Antibody replacements against an Imm51 family immunity protein

Target, an Imm51 family immunity protein from Arachnia (possibly one domain of it): MPETTPDFIKHIDLDDGTRSIFFDFDAPPTFEVAEESGHEPGGYFWDGVVRWLIAQGQAPDVSSDPEAGMYSAQGTPQELDELISVLTPYLMEEDKLAALIEEADAAGHDFDD

Starting antibody Fv, with heavy (H:) and light (L:) chains each numbered sequentially: VH: EVQLVESGGGLVQPGGSLRLSCAASGFIFDDFPMNWVRQAPGKGLEWVSYISSNGRSTYYADSVKGRFTISRDNAKNSLYLQMNSLRAEDTAVYYCARTYFSLLHYSFLDHWGQGTLVTVSS VL: DIQLTQSPSSLSASVGDRVTITCQASQDIKLKLNWYQQKPGKAPKLLIYDASNLLTGVPSRFSGSGSGTDFTFTISSLQPEDIATYYCQQEDRRMRMTFGGGTKVEIK

Predicted starting complex, target first:
Amino acid sequence: MPETTPDFIKHIDLDDGTRSIFFDFDAPPTFEVAEESGHEPGGYFWDGVVRWLIAQGQAPDVSSDPEAGMYSAQGTPQELDELISVLTPYLMEEDKLAALIEEADAAGHDFDD
Amino acid sequence: EVQLVESGGGLVQPGGSLRLSCAASGFIFDDFPMNWVRQAPGKGLEWVSYISSNGRSTYYADSVKGRFTISRDNAKNSLYLQMNSLRAEDTAVYYCARTYFSLLHYSFLDHWGQGTLVTVSS
Amino acid sequence: DIQLTQSPSSLSASVGDRVTITCQASQDIKLKLNWYQQKPGKAPKLLIYDASNLLTGVPSRFSGSGSGTDFTFTISSLQPEDIATYYCQQEDRRMRMTFGGGTKVEIK
């Protein structure tokens, strides 16, 4: 695991040289901010956060396949390291996630939650 | 080997309460979400409740919401279901079951206990 | 809530017959459907996950297919030990689970 990665993010190396990362939906300290804002903070919500960041040009275009209880993404190790770096502030800092949600909701973003 | 053993079932009058337990062994209990699933005699399976691995999140079927409380004690490898205001329609075998996330992203109930019978009758 | 409608509710077939059970979801669930076998007096066992993947150790006569809303479970050649009730199941975005009504399979 990268040294700056939150402890709750896990990874698996795949046979084709790609990597998958995943985390339980309620492991991030910020998870309750989504619920307080009217969202369902399952794995689909976190996929919605990532899709927003991709649309804003801030995150690499990784392949996601979330479950209700888990967020998961697959890509190259470099793509996933970049994704983790961009995503970590929203997983760890309540004010940053709240601001993202406010902006995305105002734009009509579909979190698919 | 993964083992889940339910206990605490029995006969109770309508309006009564009962607490079910599920003892887990053979795996790291706090890595897995847990569920209660019930089956009325001669009927199909009905999901009852879910609790996340760390216990922060709980969900309930509408039929039991407000009356049942799921909880876990990860230090004791134990899952609980507190059932209050019991009704005749709560009569069922209650199973505890572990949610497994396969490799990347699939979710299913991979291990089930033997079940414990709850009978709600006057 | 996502409803799963399973058909038929029961069937009788001879040893060696092909058995087909269907499960219809009330909305698109992609491939996220699981199949369980429950023998009388026992807890359910997972056979198939994500529509078509056999769990290790499950006999190859069992198979699953489908996507979206329409799913099929097949036993290619029914054996006496396959007497059981079979359930489809899904998990929604809010961790709520739904089971089909079950299909009781008996030997004729």

All structures and outcomes here are computed predictions, untested by experiment.

Problem: In the starting design, the first baseline, L:Glu91 rests on target Ala68 and L:Arg94 forms a salt bridge with target Glu40. What does L:E91R/L:R94P do?

Solution: It comes out behind in the prediction and is dropped. L:Arg91 pairs with target Glu67, but proline cannot replace the Glu40 bridge, and bridges to target Glu67 and Asp112 from other light-chain residues disappear. These losses probably outweigh the gain.

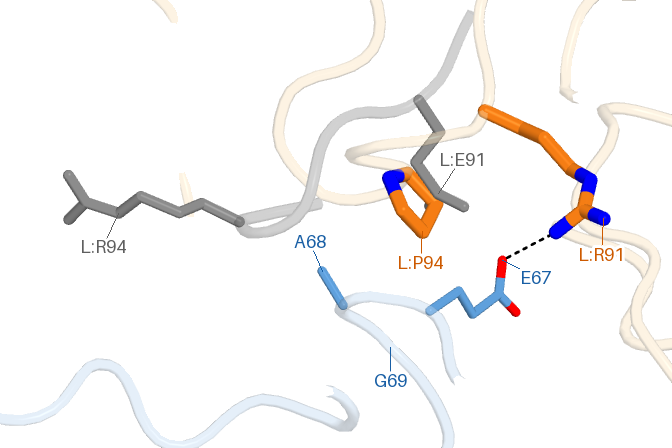
L:E91R/L:R94P near target Glu67, Ala68 and Gly69, with the old binder laid onto the new pose, old side chains gray, new ones orange and target residues blue. Here and below, any dashes link polar atoms that lie close in one sampled model; the text follows the consensus of the predictions, so the two can differ.

Problem: H:Leu104 in CDR-H3 grazes target Leu14, Ser20 and Gln74. How does H:L104S fare?

Solution: The prediction is about level, so leucine stays. Serine only brushes target Asp65, suggesting that neither side chain contributes much here.

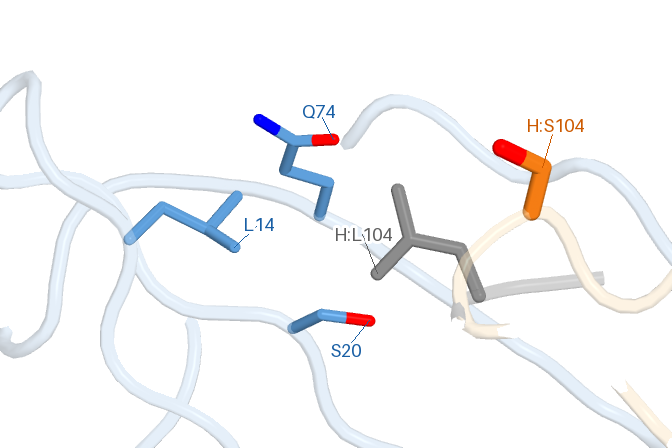
H:L104S beside target Leu14, Ser20 and Gln74.

Problem: In CDR-H2, H:Arg56 hydrogen-bonds to the backbone of target Asp26 and leans on Phe31, while H:Tyr59 skims target Phe25. What follows from H:R56G/H:Y59G?

Solution: Binding is predicted to weaken greatly, and the baseline stands. The antibody can no longer be placed reliably on the target. Two glycines remove side-chain contacts and may also loosen the loop.

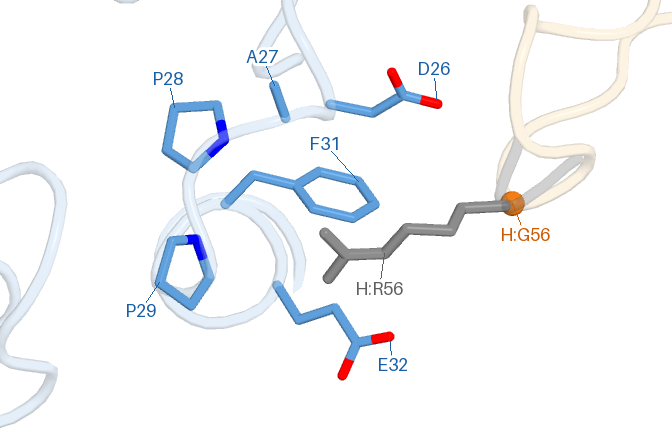
The site of H:R56G, with target Asp26, Phe31 and their neighbors.

Problem: H:Tyr59 lightly touches target Phe25, as H:Leu103 and H:Tyr106 in CDR-H3 do target Ile12 and Glu67, respectively. What is the effect of H:Y59F/H:L103F/H:Y106F?

Solution: Predicted binding hardly moves, and none is kept. H:Phe59 settles on target Phe25, H:Phe103 meets target Ile12, Leu14 and Phe22, and H:Phe106 remains peripheral. The contacts do not explain why the added packing brings no gain.

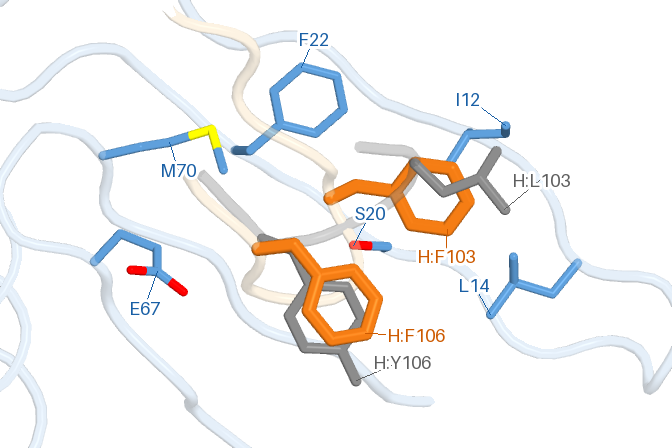
H:L103F/H:Y106F with target Ile12, Leu14, Phe22 and Glu67.

Problem: H:Ser57 in CDR-H2 lies against target Phe25 and hydrogen-bonds to Asp26. How does H:S57K compare?

Solution: This replacement is predicted to weaken binding, so serine remains. Lysine keeps the Phe25 contact and forms a salt bridge with target Glu35, but leaves Asp26. Contact with Asp26 may be worth more than a charge pair at the end of a flexible side chain.

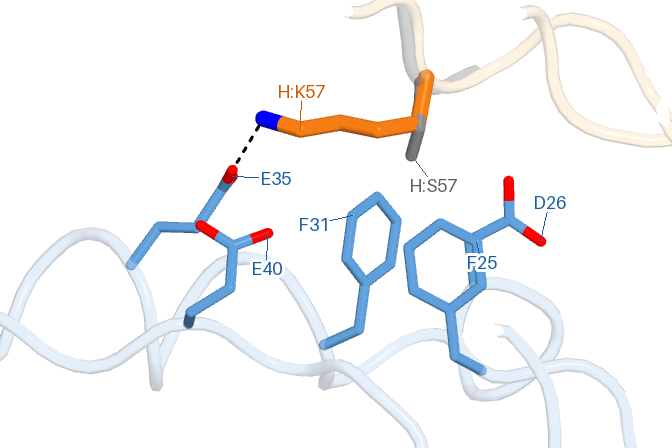
H:S57K among target Phe25, Asp26 and Glu35.

Problem: H:Ser107 in CDR-H3 touches target Glu67. L:Arg93 in CDR-L3 lies against target Tyr44, Asp112 and Asp113, holding Asp112 by a salt bridge and a hydrogen bond to its backbone. What does H:S107D/L:R93K do?

Solution: The trial roughly ties with the baseline, which stays. Lysine preserves both bonds to Asp112, so either positive side chain seems to serve. H:Asp107 brings a like charge close to Glu67, with no net cost apparent for the pair.

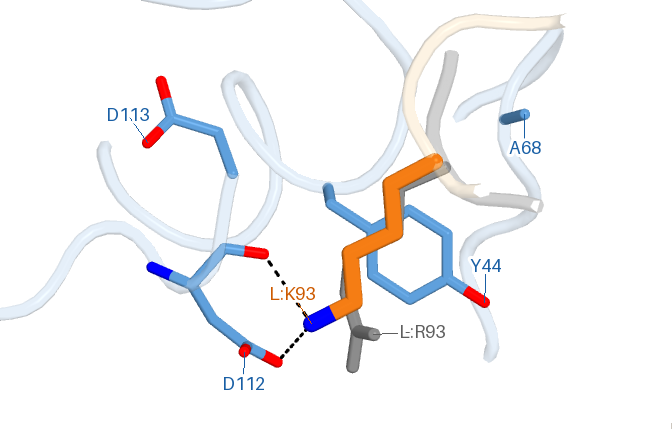
L:R93K with target Tyr44, Asp112 and Asp113.

Problem: H:Arg56 and H:Ser57 both hydrogen-bond to target Asp26, and touch target Phe31 and Phe25, respectively. What happens with H:R56V/H:S57M?

Solution: The pair comes out far behind in the prediction and is discarded. No dependable bound arrangement emerges. Neither new side chain can donate a hydrogen bond, which plausibly undoes the hold on Asp26.

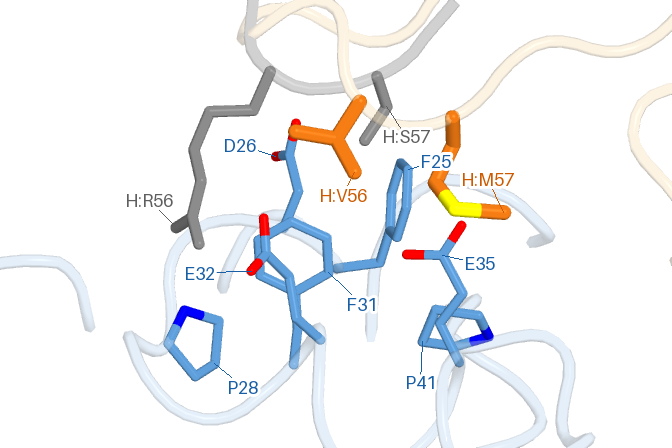
The sites of H:R56V/H:S57M near target Phe25, Asp26 and Phe31.

Problem: In CDR-L3, L:Glu91 contacts target Ala68, and L:Arg93 engages target Tyr44, Asp112 and Asp113. How does L:E91L/L:R93K fare?

Solution: It is predicted to strengthen binding and becomes the baseline. L:Leu91 only grazes Ala68, and L:Lys93 retains Tyr44 and Asp112, so new contacts do not account for the result. Removing a negative charge near acidic target Glu67 may help, although this trial does not separate the two replacements.

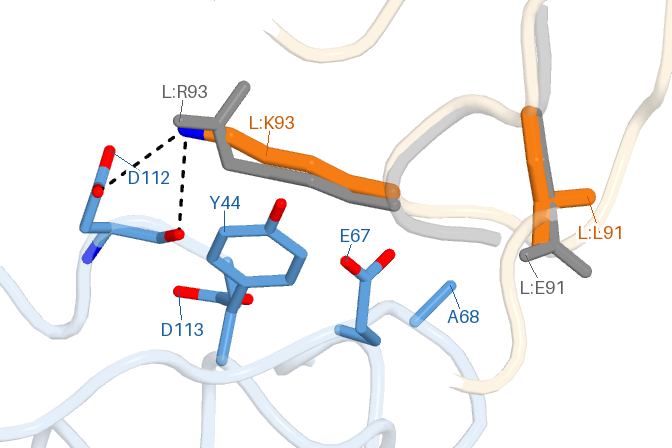
L:E91L/L:R93K beside target Tyr44, Glu67, Ala68 and Asp112.

Problem: H:Leu104 has only glancing contacts, including target Ser20. L:Lys32 in CDR-L1 forms salt bridges with target Asp65 and Glu67 and bonds to the Pro66 backbone. What comes of H:L104F/L:K32R?

Solution: The prediction puts it behind, and neither is retained. H:Phe104 presses on Ser20, while L:Arg32 hydrogen-bonds to target Tyr44 and gives up the acidic loop. That loss is the likely cost: arginine has the charge of lysine but a different reach and shape.

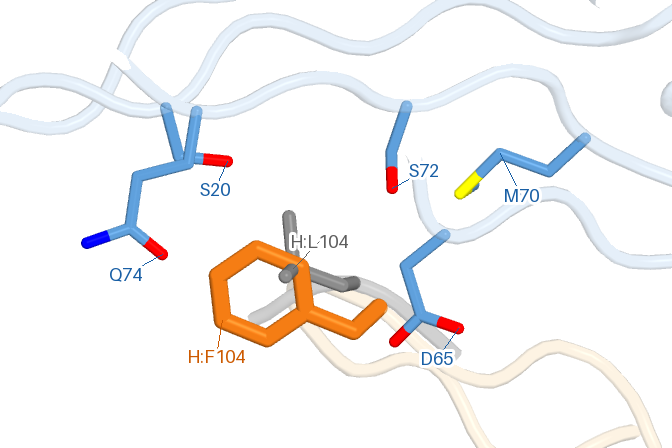
H:L104F near target Ser20, Met70 and Ser72.

Problem: H:Ser57 contacts target Phe25 and Asp26, H:His105 in CDR-H3 hydrogen-bonds to target Glu67, and L:Met95 in CDR-L3 covers target Ala68 and Gly69. What does H:S57Q/H:H105F/L:M95F do?

Solution: Together they come out ahead in the prediction, and all three carry forward. H:Gln57 loses the serine's hydrogen bond but lies along target Phe25, Asp26 and Phe31. H:Phe105 meets target Ser20, Phe22, Met70 and Ser72, and L:Phe95 adds Phe25 to the methionine's contacts. H:Ser107 now bonds to Glu67. Burying more nonpolar surface probably helps, though no single replacement can take the credit.

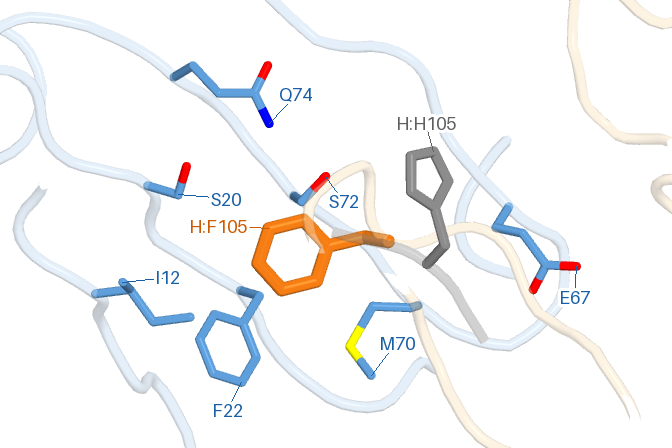
H:H105F with target Ser20, Phe22, Glu67, Met70 and Ser72.

Problem: H:Leu103 has no lasting contact with the target in this baseline. How does H:L103P compare?

Solution: Proline is predicted to strengthen binding and joins the baseline. It nestles against target Ile12 and Phe22, with a backbone hydrogen bond to Ser20. Nearby contacts rearrange: H:Phe101 gains target Glu67 and Gly69, H:Leu104 reaches target Leu14, and H:Phe105 leaves target Ser20, Phe22 and Met70. Phenylalanine at H:103 reached the same patch in an earlier combination without a gain, so proline may act by shaping the loop.

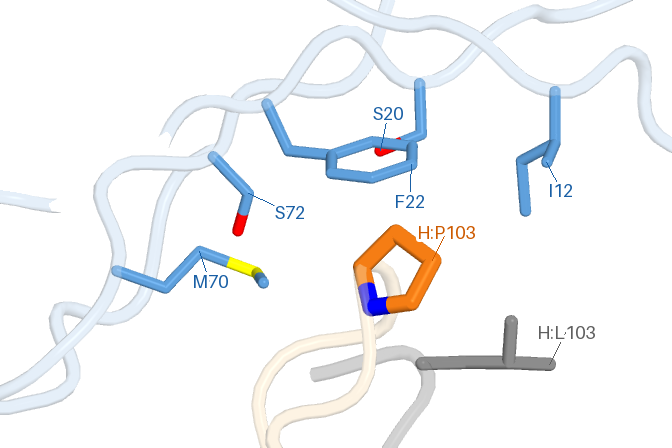
H:L103P near target Ile12, Ser20 and Phe22, with the old binder laid onto the new pose.

Problem: H:Asn54 in CDR-H2 hydrogen-bonds to target Asp26, and L:Leu31 in CDR-L1 has no consistent target contact. What is the effect of H:N54S/L:L31K?

Solution: The pair comes out ahead in the prediction and is adopted. Serine keeps the Asp26 bond, and H:Arg56 gains one to that residue's backbone. L:Lys31 finds no steady partner. The shorter serine may fit better, or the added positive charge may suit this acidic target from a distance.

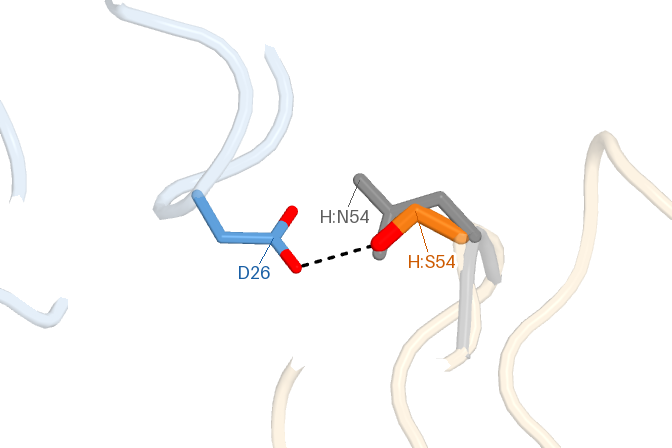
H:N54S beside target Asp26.

Problem: H:Phe101 in CDR-H3 lies across target Glu67, Gly69 and Met70. What happens with H:F101Y?

Solution: The prediction is essentially unchanged, so phenylalanine stays. Tyrosine keeps those contacts and adds a hydrogen bond to the Gly69 backbone, which perhaps only repays the cost of taking its hydroxyl out of water.

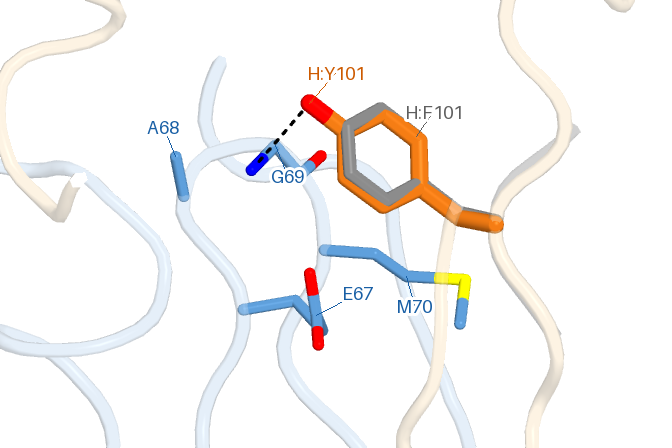
H:F101Y against target Glu67, Gly69 and Met70.

Problem: H:Phe105 now sits on target Ser64, Asp65, Ser72, Ala73 and Gln74. L:Lys93 bridges to target Asp112, and L:Phe95 covers target Phe25, Ala68 and Gly69. How does H:F105H/L:K93R/L:F95P fare?

Solution: It falls far behind in the prediction and is set aside. With no trustworthy placement, new contacts cannot be read. Losing two phenylalanines is a plausible cause, and proline may distort CDR-L3. Arginine at L:93 is less suspect, having served in earlier baselines.

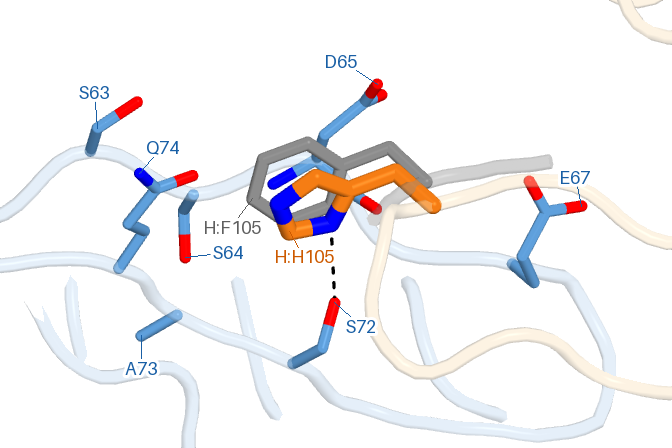
The site of H:F105H, with target Ser64, Asp65, Ser72 and Gln74.

Problem: H:Phe105 occupies that same patch, and H:Ser107 hydrogen-bonds to target Glu67. What does H:F105H/H:S107K do?

Solution: Binding is predicted to weaken sharply, leaving the baseline in place. H:His105 makes no stable contact, and H:Lys107 merely skims Glu67 despite its opposite charge. H:Phe101 loses target Glu67 and Gly69, and L:Lys30 loses its bridge to target Asp65. The reshaped loop may depend on H:Phe105, or lysine may be too long for its site.

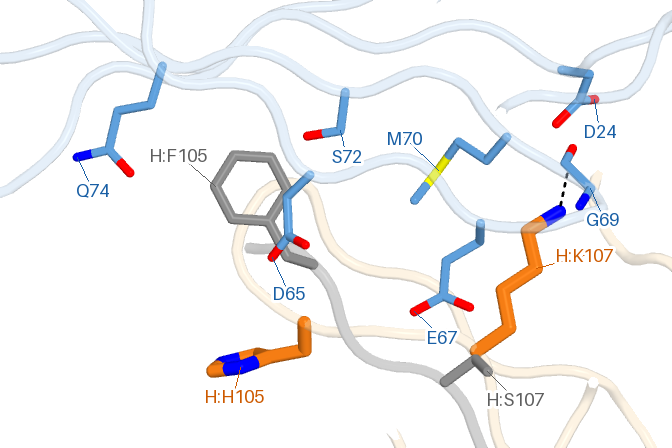
H:F105H/H:S107K near target Asp65, Glu67, Gly69 and Ser72.

The best design comes out far ahead of the start in the prediction, with a confidently modelled interface. It carries H:N54S/H:S57Q/H:L103P/H:H105F and L:L31K/L:E91L/L:R93K/L:M95F.

Final sequence: VH: EVQLVESGGGLVQPGGSLRLSCAASGFIFDDFPMNWVRQAPGKGLEWVSYISSSGRQTYYADSVKGRFTISRDNAKNSLYLQMNSLRAEDTAVYYCARTYFSPLFYSFLDHWGQGTLVTVSS VL: DIQLTQSPSSLSASVGDRVTITCQASQDIKKKLNWYQQKPGKAPKLLIYDASNLLTGVPSRFSGSGSGTDFTFTISSLQPEDIATYYCQQLDKRFRMTFGGGTKVEIK

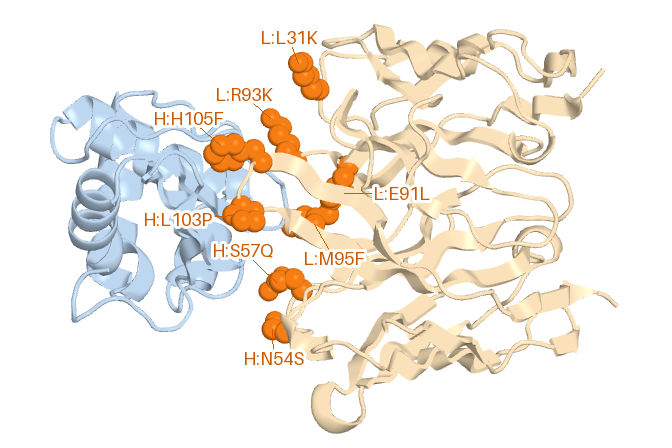
The whole final complex, with the target pale blue, the binder pale orange and side chains that differ from the start as orange spheres.

Against this target, the predictions favor hydrogen-bond donors around target Asp26, supplied by H:Ser52, H:Ser54 and H:Arg56, with H:Gln57 alongside. They favor nonpolar rings nearby: H:Pro103 on target Ile12 and Phe22, an aromatic at H:101 on target Gly69 and Met70, H:Phe105 by target Ser72, and L:Phe95 on target Phe25 and Ala68. The light chain supplies positive charge, with L:Lys30 and L:Lys32 at the target's Asp65 to Glu67 loop, L:Lys93 at target Asp112 and L:Arg94 at target Glu40.

The predictions disfavor lysine at H:57. They also disfavor combinations that remove H:Arg56 or H:Phe105, put proline at L:94 or L:95, exchange L:Lys32 for arginine, or place lysine at H:107, though individual blame is uncertain. Even on this acidic surface, a positive side chain appears useful only where it leaves the surrounding contacts intact.